Student: The target is the toxin CcdB: MEELSRFDVAEYNGVLMVTVESELLPPDPAVVVIPLLPNYPAVRHLNPELEHDGQHLVLATRLIAAVRRAGLRRVGTVADQGDLVTKAVDVLMAGV

The starting minibinder is: SNVDVEKVTISPIADGPIPLFAVMVRFSNGEKRILFITEEGLETFIKEIFGEEEYKKLVEKLKKLSYEERMELLGEVLKKALKKKLANQ

Folding the sequences together gives this model.
């Protein structure tokens, strides 16, 4: 079975998710994810547009959640766009 | 350069079946990092760093505290845990 790595793309109940994990923490039985959605409002820095599998999708950063690892199926990665995800998380936390 | 963990705070970020917390870490060089953790993740991390007996003591102490005091204590505990983790790398 493939393990999930930081900035992987995984499917959960038909929804694409970007995984957000840290090397500083041990494996959590739950996986922290941010939905990657079509037709979601893009917001500079907070909800960036990412490219996955030839599609432009929007990271819905405020919809961050924890889900059970067993419900996820890895389908790819956006690690090459990881700076956009990191920036989005930084912006989310600055607004909180 | 020699960077150290200067401040750690923890706060809730999402409700749901699996409550999620954001851990904000400030380093001595001014860099900030954000980690996300669940209650089970907290338990695992604290046990990994300090052992099960210290975790049990922490749980008993937390039971006696208000919500705000719990978050403050967890921030201090996480600061110590992260400093120890990074010193071993």
């Amino acid at each position: 079975m493939e393990e999930l790595s930081r900035f992987d793309v995984a499917e959960y109940n038909g929804v694409l998710m970007v995984t957000v994990e840290s090397e500083l923490l041990p494996p959590d039985p739950a996986v922290v994810v941010i939905p990657l959605l079509p037709n979601y409002p893009a917001v500079r820095h907070l909800n960036p547009e990412l490219e996955h599998d030839g599609q432009h999708l929007v990271l819905a950063t405020r919809l961050i959640a924890a889900v059970r690892r067993a419900g996820l199926r890895r389908v790819g990665t956006v690690a090459d766009q990881g700076d956009l995800v990191t920036k989005a998380v930084d912006v989310l936390m600055a607004g909180v | 350069s020699n960077v150290d963990v200067e401040k750690v705070t923890i706060s809730p970020i999402a409700d749901g079946p699996i409550p999620l917390f954001a851990v904000m870490v400030r380093f001595s060089n001014g860099e900030k990092r954000i980690l996300f953790i669940t209650e089970e993740g907290l338990e695992t991390f604290i046990k990994e760093i300090f052992g099960e007996e210290e975790y049990k003591k922490l749980v008993e102490k937390l039971k006696k505290l208000s919500y705000e005091e719990r978050m403050e204590l967890l921030g201090e505990v996480l600061k110590k845990a992260l400093k120890k983790k990074l010193a071993n790398q």

Every structure and binding outcome discussed here is computed rather than measured.

The first round puts valine in place of the binder's Lys85, which rests against target Leu24. What happens?

Tutor: The mutation is predicted to impair binding, so Lys85 stays. No reliable pose emerges, but valine may be too short to reach the leucine as lysine's long chain does.

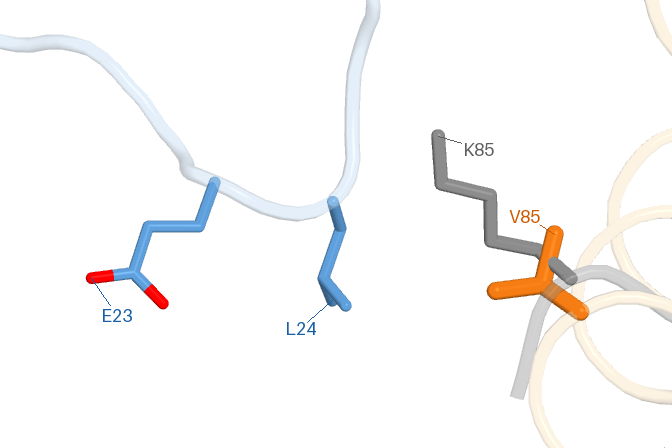
Valine (orange) in place of Lys85 (gray), overlaid on the earlier pose, with target Glu23 and Leu24 in blue. These views use one predicted model apiece and draw its polar contacts as dashes; the discussion ignores those that don't recur across predictions.

Student: What about arginine in place of Ala14, a first-strand residue that only grazes target Ile64?

Tutor: The calculation favors it, and this becomes the running best. Arginine hydrogen-bonds to the target backbone at Arg62 and Ile64 and lies against Leu63 and Ala65. Its length and hydrogen-bond donors probably engage a stretch that alanine cannot.

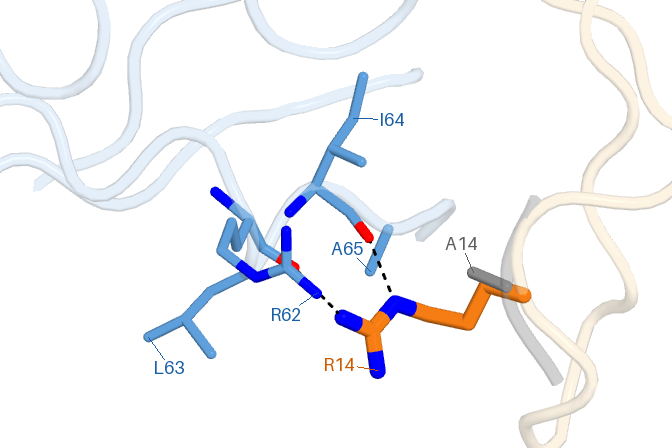
Arginine in place of Ala14, beside target Arg62 through Ala65.

Student: Next come isoleucine in place of Met24, arginine in place of Lys32, threonine in place of Ile34 and proline in place of Leu35. On the target, Met24 brushes Met93, Lys32 has no steady partner, Ile34 meets Val89 and Met93, and Leu35 covers Ser22, Leu24 and Leu25.

Tutor: Together they are predicted to improve binding, and all four carry forward. Ile24 now contacts target Val96, whose backbone accepts a hydrogen bond from Arg32. Thr34 keeps target Met93, and Pro35 keeps both leucines. Reaching Val96 may explain the gain, though no mutation can be credited alone.

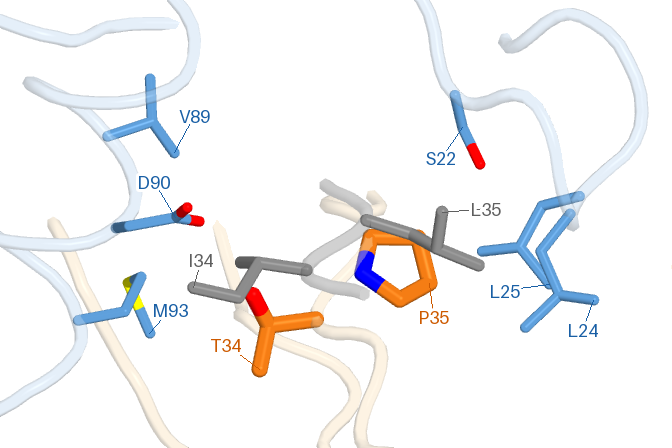
Proline in place of Leu35 and threonine in place of Ile34, near target Leu24, Leu25 and Met93.

Student: Now leucine in place of Arg14, tyrosine in place of Phe45, asparagine in place of Gly51 and isoleucine in place of Leu82? Arg14 touches target Leu63 and Ala65, Phe45 target Leu25 and Pro26, and Leu82 target Leu24. Gly51 makes no lasting contact.

Tutor: This set is strongly disfavored by the calculation and is dropped. Without a dependable pose the cause is uncertain, though leucine lacks arginine's reach and tyrosine brings a hydroxyl to a nonpolar contact.

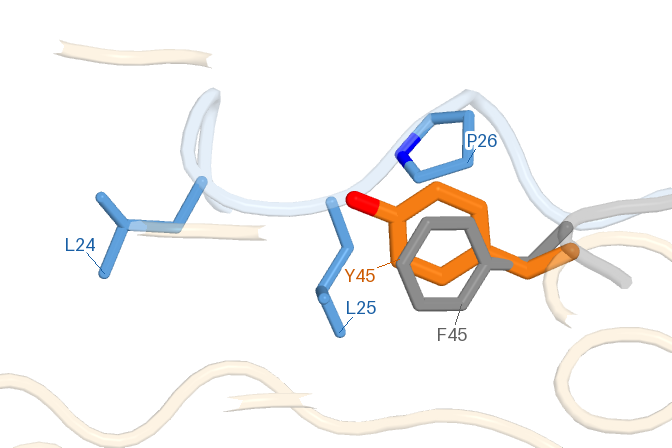
Tyrosine in place of Phe45, with target Leu24, Leu25 and Pro26.

Student: What of phenylalanine in place of Arg14, lysine in place of Ile18, histidine in place of Phe36 and arginine in place of Lys85? Arg14 sits as before, Ile18 contacts target Ala30 and Ala66 through Arg68, and Lys85 skims target Leu24. Phe36 nestles among target Val32, Ile64, Val89 and Met93.

Tutor: They are predicted to be harmful, and none is kept. The binder docks differently, with Lys18 touching target Val89 and forming a salt bridge with Asp90, while the other three have no steady contact. Losing two hydrophobic anchors may undo the earlier pose.

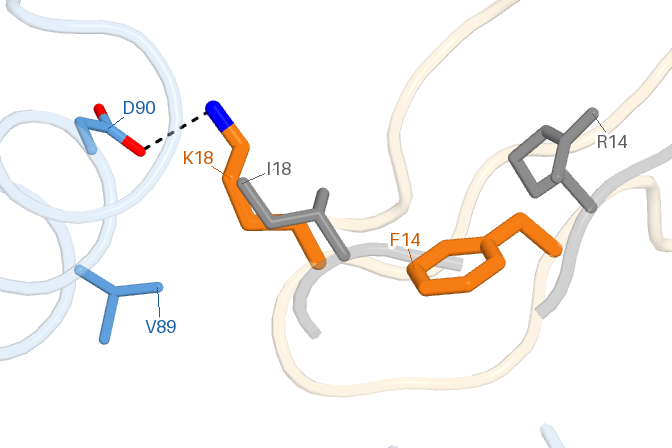
Lysine in place of Ile18 and phenylalanine in place of Arg14, with target Val89 and Asp90 and the old binder overlaid on the new pose.

Student: And glutamate in place of Phe36, in that same cluster, with valine in place of Phe45, beside target Leu25 and Pro26?

Tutor: Binding is predicted to be greatly impaired, so both phenylalanines remain. There is no trustworthy pose, but burying a charge among nonpolar residues is probably costly, and valine offers less surface than a ring.

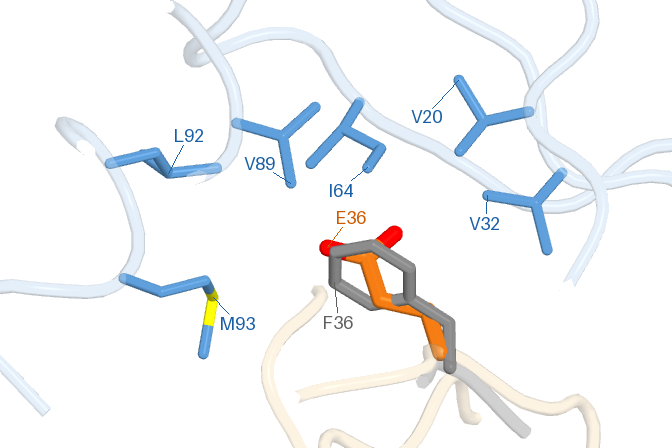
Glutamate in place of Phe36, overlaid on the earlier pose, among target Val32, Ile64, Val89 and Met93.

Student: Consider valine in place of Thr38 and leucine in place of Glu48. Loop residue Thr38 hydrogen-bonds to target Asp28 through backbone and side chain, while Glu48 just brushes target Pro26.

Tutor: The calculation strongly disfavors the pair, which is discarded. The pose is uncertain. Valine has threonine's shape without its hydroxyl, so a lost bond to Asp28 is plausible, but the other mutation may contribute.

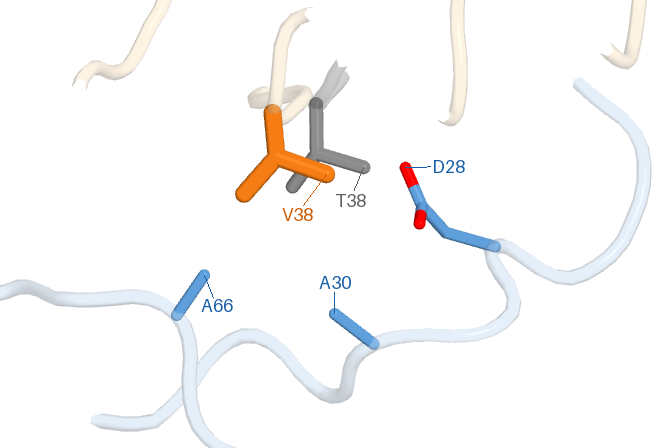
Valine in place of Thr38, overlaid on the earlier pose, near target Asp28.

Student: Then come asparagine in place of Phe27, proline in place of Arg33, asparagine in place of Glu40 and glutamate in place of Lys85. Phe27 leans on target Leu24, which Arg33 and Lys85 graze. Glu40 touches target Pro29 and pairs with Arg68.

Tutor: These are predicted to be very harmful, and the running best stands. No convincing complex forms in the model. Removing the salt bridge could matter, as could putting proline in a strand, where it cannot donate a backbone hydrogen bond.

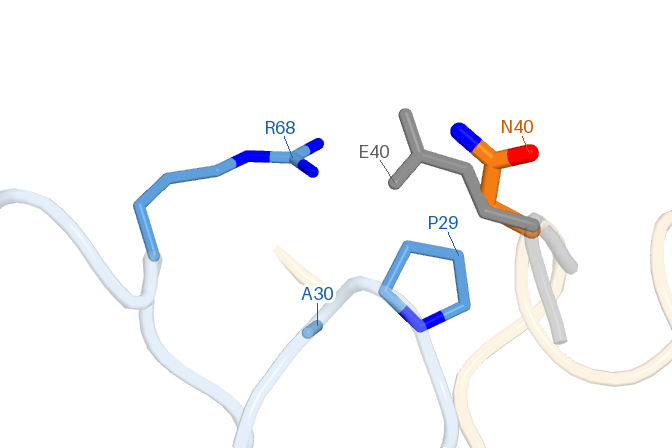
Asparagine in place of Glu40, overlaid on the earlier pose, near target Pro29 and Arg68.

Student: How does methionine fare in place of Ile13, which sits against target Met93?

Tutor: It is disfavored by the calculation, so isoleucine stays. Methionine still meets Met93, but Arg14 loses target Leu63 and Ala65, and Ile18 loses target Ala30. Branched isoleucine may hold the strand in better position.

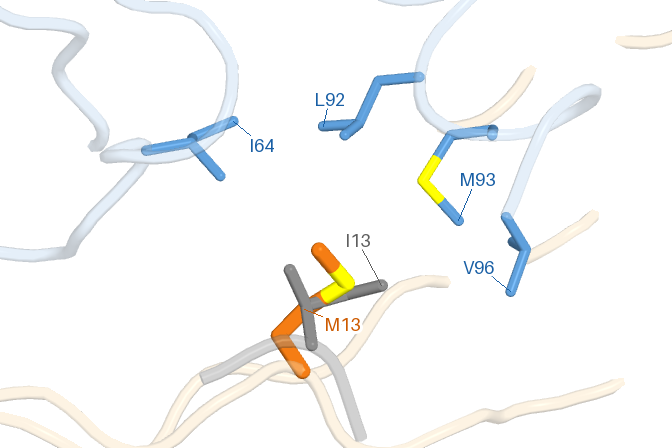
Methionine in place of Ile13, near target Ile64 and Met93.

Student: In the first helix, what about asparagine in place of Gly41 and valine in place of Thr44? Both lightly touch target Pro29, and Gly41 also Asp28.

Tutor: The pair is predicted to impair binding and is left behind. Asn41 hydrogen-bonds to the backbone of target Pro26 and contacts Asp28, while Val44 has no steady partner. Binder Arg14 and Ile18 lose the same contacts as in the previous round, so the added bulk may nudge the binder aside.

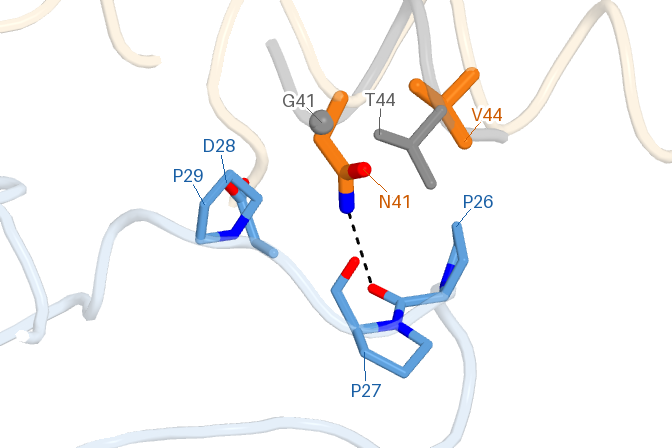
Asparagine in place of Gly41 and valine in place of Thr44, beside target Pro26 through Pro29.

Student: And glycine in place of Arg32, which hydrogen-bonds to the backbone of target Val96?

Tutor: That is predicted to be harmful, and Arg32 is retained. The bond disappears, suggesting that it contributes, although glycine may also loosen the strand.

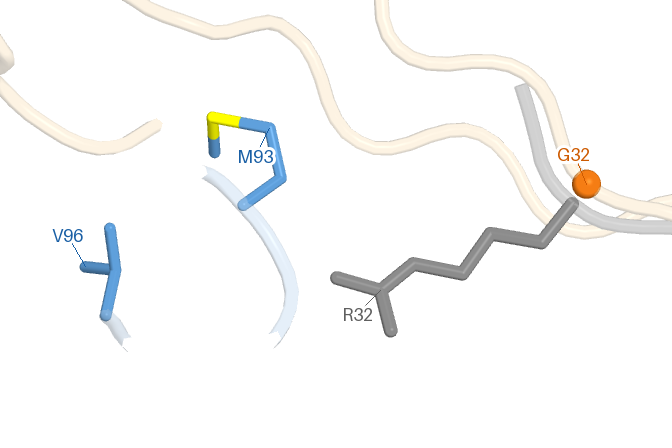
Glycine in place of Arg32, with target Met93 and Val96.

Student: What about asparagine in place of Thr38, the partner of target Asp28?

Tutor: The calculation disfavors it heavily, so threonine stays. No pose is reliable. Since asparagine can also donate hydrogen bonds, the site probably needs the precise placement of threonine's hydroxyl.

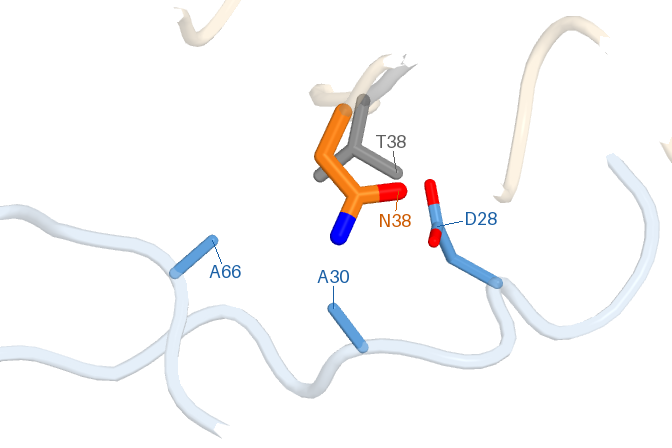
Asparagine in place of Thr38, overlaid on the earlier pose, near target Asp28.

Student: Next is tyrosine in place of Ile13, against target Met93, with phenylalanine in place of Val25, against target Leu24.

Tutor: Predicted binding is impaired, and neither carries forward. Tyr13 shifts to target Ile64 and Phe25 adds target Leu25, but Pro35 loses target Leu24 and Phe36 loses target Val32. The larger rings may displace that central binder loop.

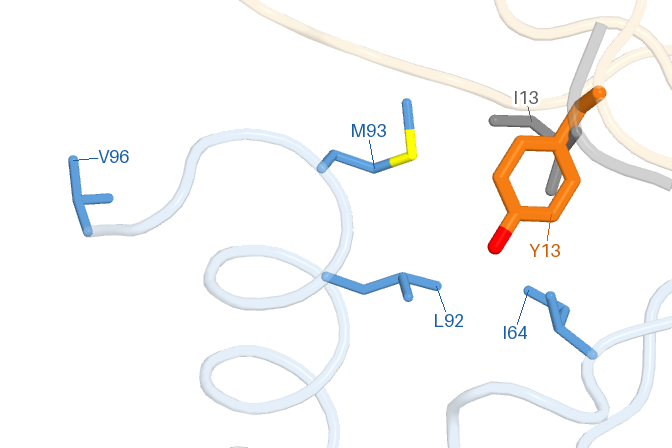
Tyrosine in place of Ile13, near target Ile64 and Met93.

Student: How about isoleucine in place of Phe36, amid target Val32, Ile64, Val89 and Met93?

Tutor: It is predicted to be very harmful and is not adopted. Isoleucine keeps only Val32 and Ile64, and binder Ile18 loses target Ala30, Val67 and Arg68. Being hydrophobic seems insufficient here, as the ring's reach is probably needed to span the patch.

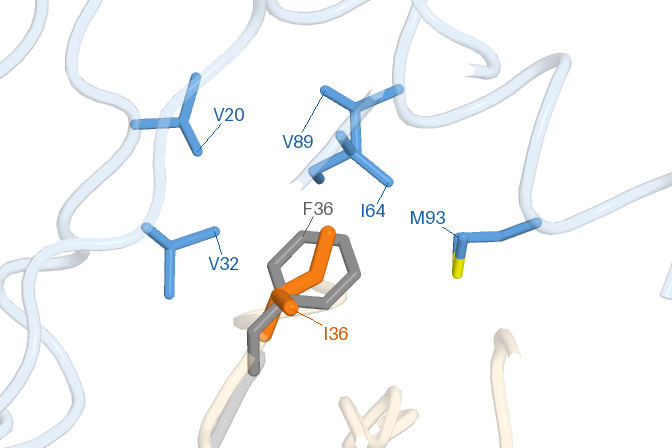
Isoleucine in place of Phe36, among target Val32, Ile64, Val89 and Met93.

Student: What of alanine in place of the binder's Val23 and glutamate in place of its Tyr67? Val23, on the second strand, grazes target Leu25, while Tyr67, on the third helix, has no steady target contact.

Tutor: The calculation strongly favors this pair, making it the running best. Neither new residue steadily touches the target, yet Phe36 gains contact and a backbone hydrogen bond with target Ser22, and Leu82 reaches target Leu25. The binder may settle more closely, but the contacts do not reveal how, or which mutation is responsible.

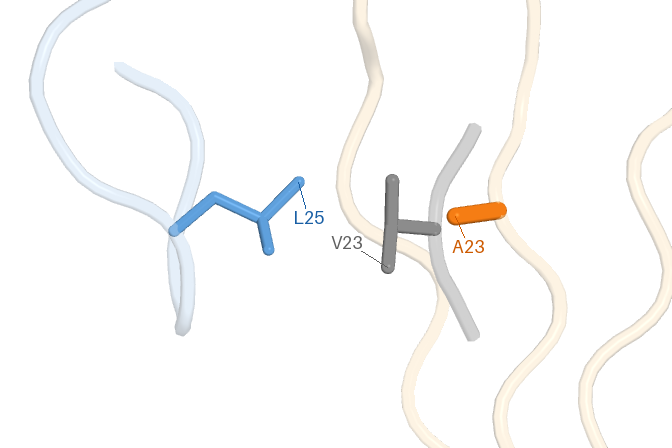
Alanine in place of Val23, near target Leu25.

Student: Now methionine in place of the binder's Ile24, which contacts target Val96, and glutamate in place of Arg33, currently salt-bridged to target Glu23?

Tutor: They are predicted to impair binding severely, so both are dropped. The docking is uncertain, but glutamate would be expected to repel Glu23, and methionine may fit Val96 less well.

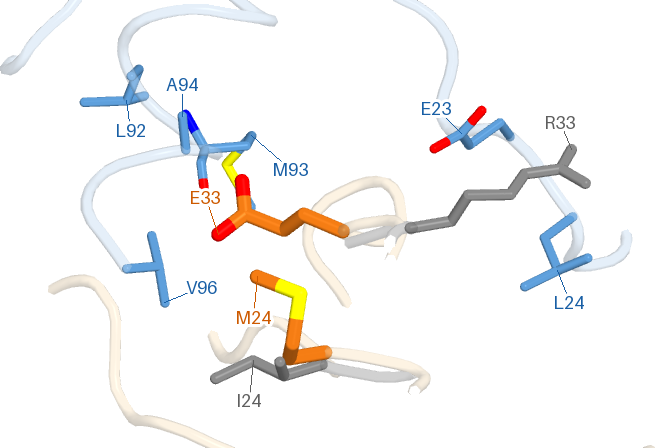
Glutamate in place of Arg33 and methionine in place of Ile24, overlaid on the earlier pose, near target Glu23 and Val96.

Student: Consider glutamine in place of Arg14, leucine in place of both Ile18 and Ile24, and arginine in place of Ile37. Arg14 engages target Arg62 through Ala65, Ile18 target Ala30 and Ala66 through Arg68, Ile24 target Val96, and Ile37 target Leu25.

Tutor: This round is sharply disfavored by the calculation, leaving the running best unchanged. No pose is dependable. Glutamine may fall short of the target backbone, and arginine brings charge to a hydrophobic contact.

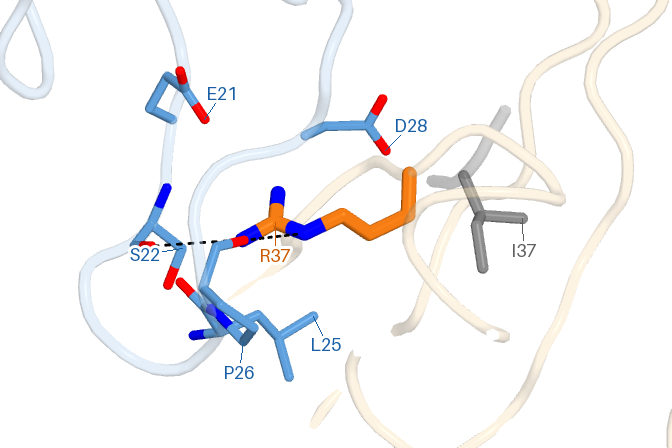
Arginine in place of Ile37, near target Ser22, Leu25 and Asp28.

Student: And leucine in place of Ala22, aspartate in place of Phe27, tyrosine in place of Glu40 and arginine in place of Glu48? Ala22 skims target Met93 and Val96, and Glu48 target Pro26. Phe27 meets target Leu24, and Glu40 target Pro29 and Arg68.

Tutor: The combination is predicted to be highly harmful and is set aside. The model cannot place it confidently. A charge beside Leu24 and the missing salt bridge to Arg68 are possible causes.

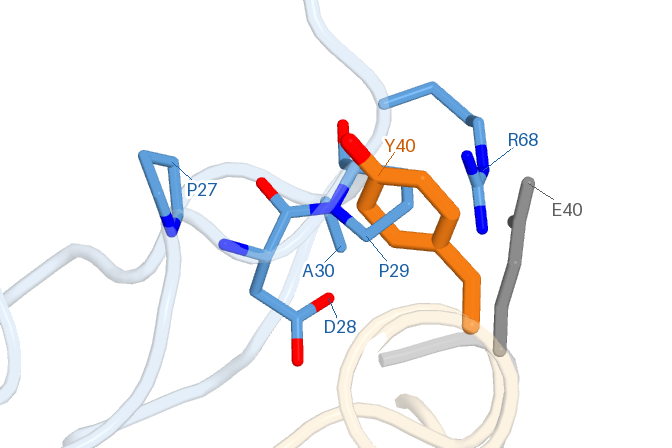
Tyrosine in place of Glu40, overlaid on the earlier pose, near target Pro29 and Arg68.

Student: Which design is best overall?

Tutor: The one carrying Arg14, Ala23, Ile24, Arg32, Thr34, Pro35 and Glu67, which the calculation strongly favors over the start: SNVDVEKVTISPIRDGPIPLFAAIVRFSNGERRTPFITEEGLETFIKEIFGEEEYKKLVEKLKKLSEEERMELLGEVLKKALKKKLANQ

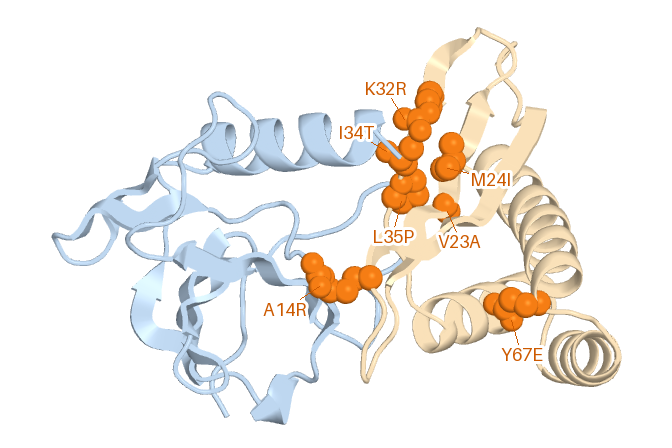
The final complex, with the target pale blue, the binder pale orange and side chains that differ from the start as orange spheres.

Student: So what does this target want from a binder?

Tutor: The predictions favor a hydrophobic center, with binder Phe36 spanning target Val32, Ile64 and Val89. Nearby, Ile13 meets target Met93, Ile24 meets target Val96, and Ile18 and Leu20 cover the target stretch from Ile64 to Arg68. Target Leu24 and Leu25 take nonpolar cover from binder Val25, Phe27, Pro35, Ile37, Phe45 and Leu82.

Around these, they favor well-placed polar groups: Arg14 and Arg32 reaching the target backbone, Thr38 bonding to target Asp28, and Arg33 and Glu40 pairing with target Glu23 and Arg68. Binder Ala23 and Glu67 are favored together despite lacking steady target contacts.

They disfavor shrinking or charging position 36, replacing Thr38 even with polar asparagine, and lengthening position 13. Combined mutations also suggest avoiding charges on hydrophobic contacts, broken salt bridges, and extra bulk that gains a local contact at the expense of others.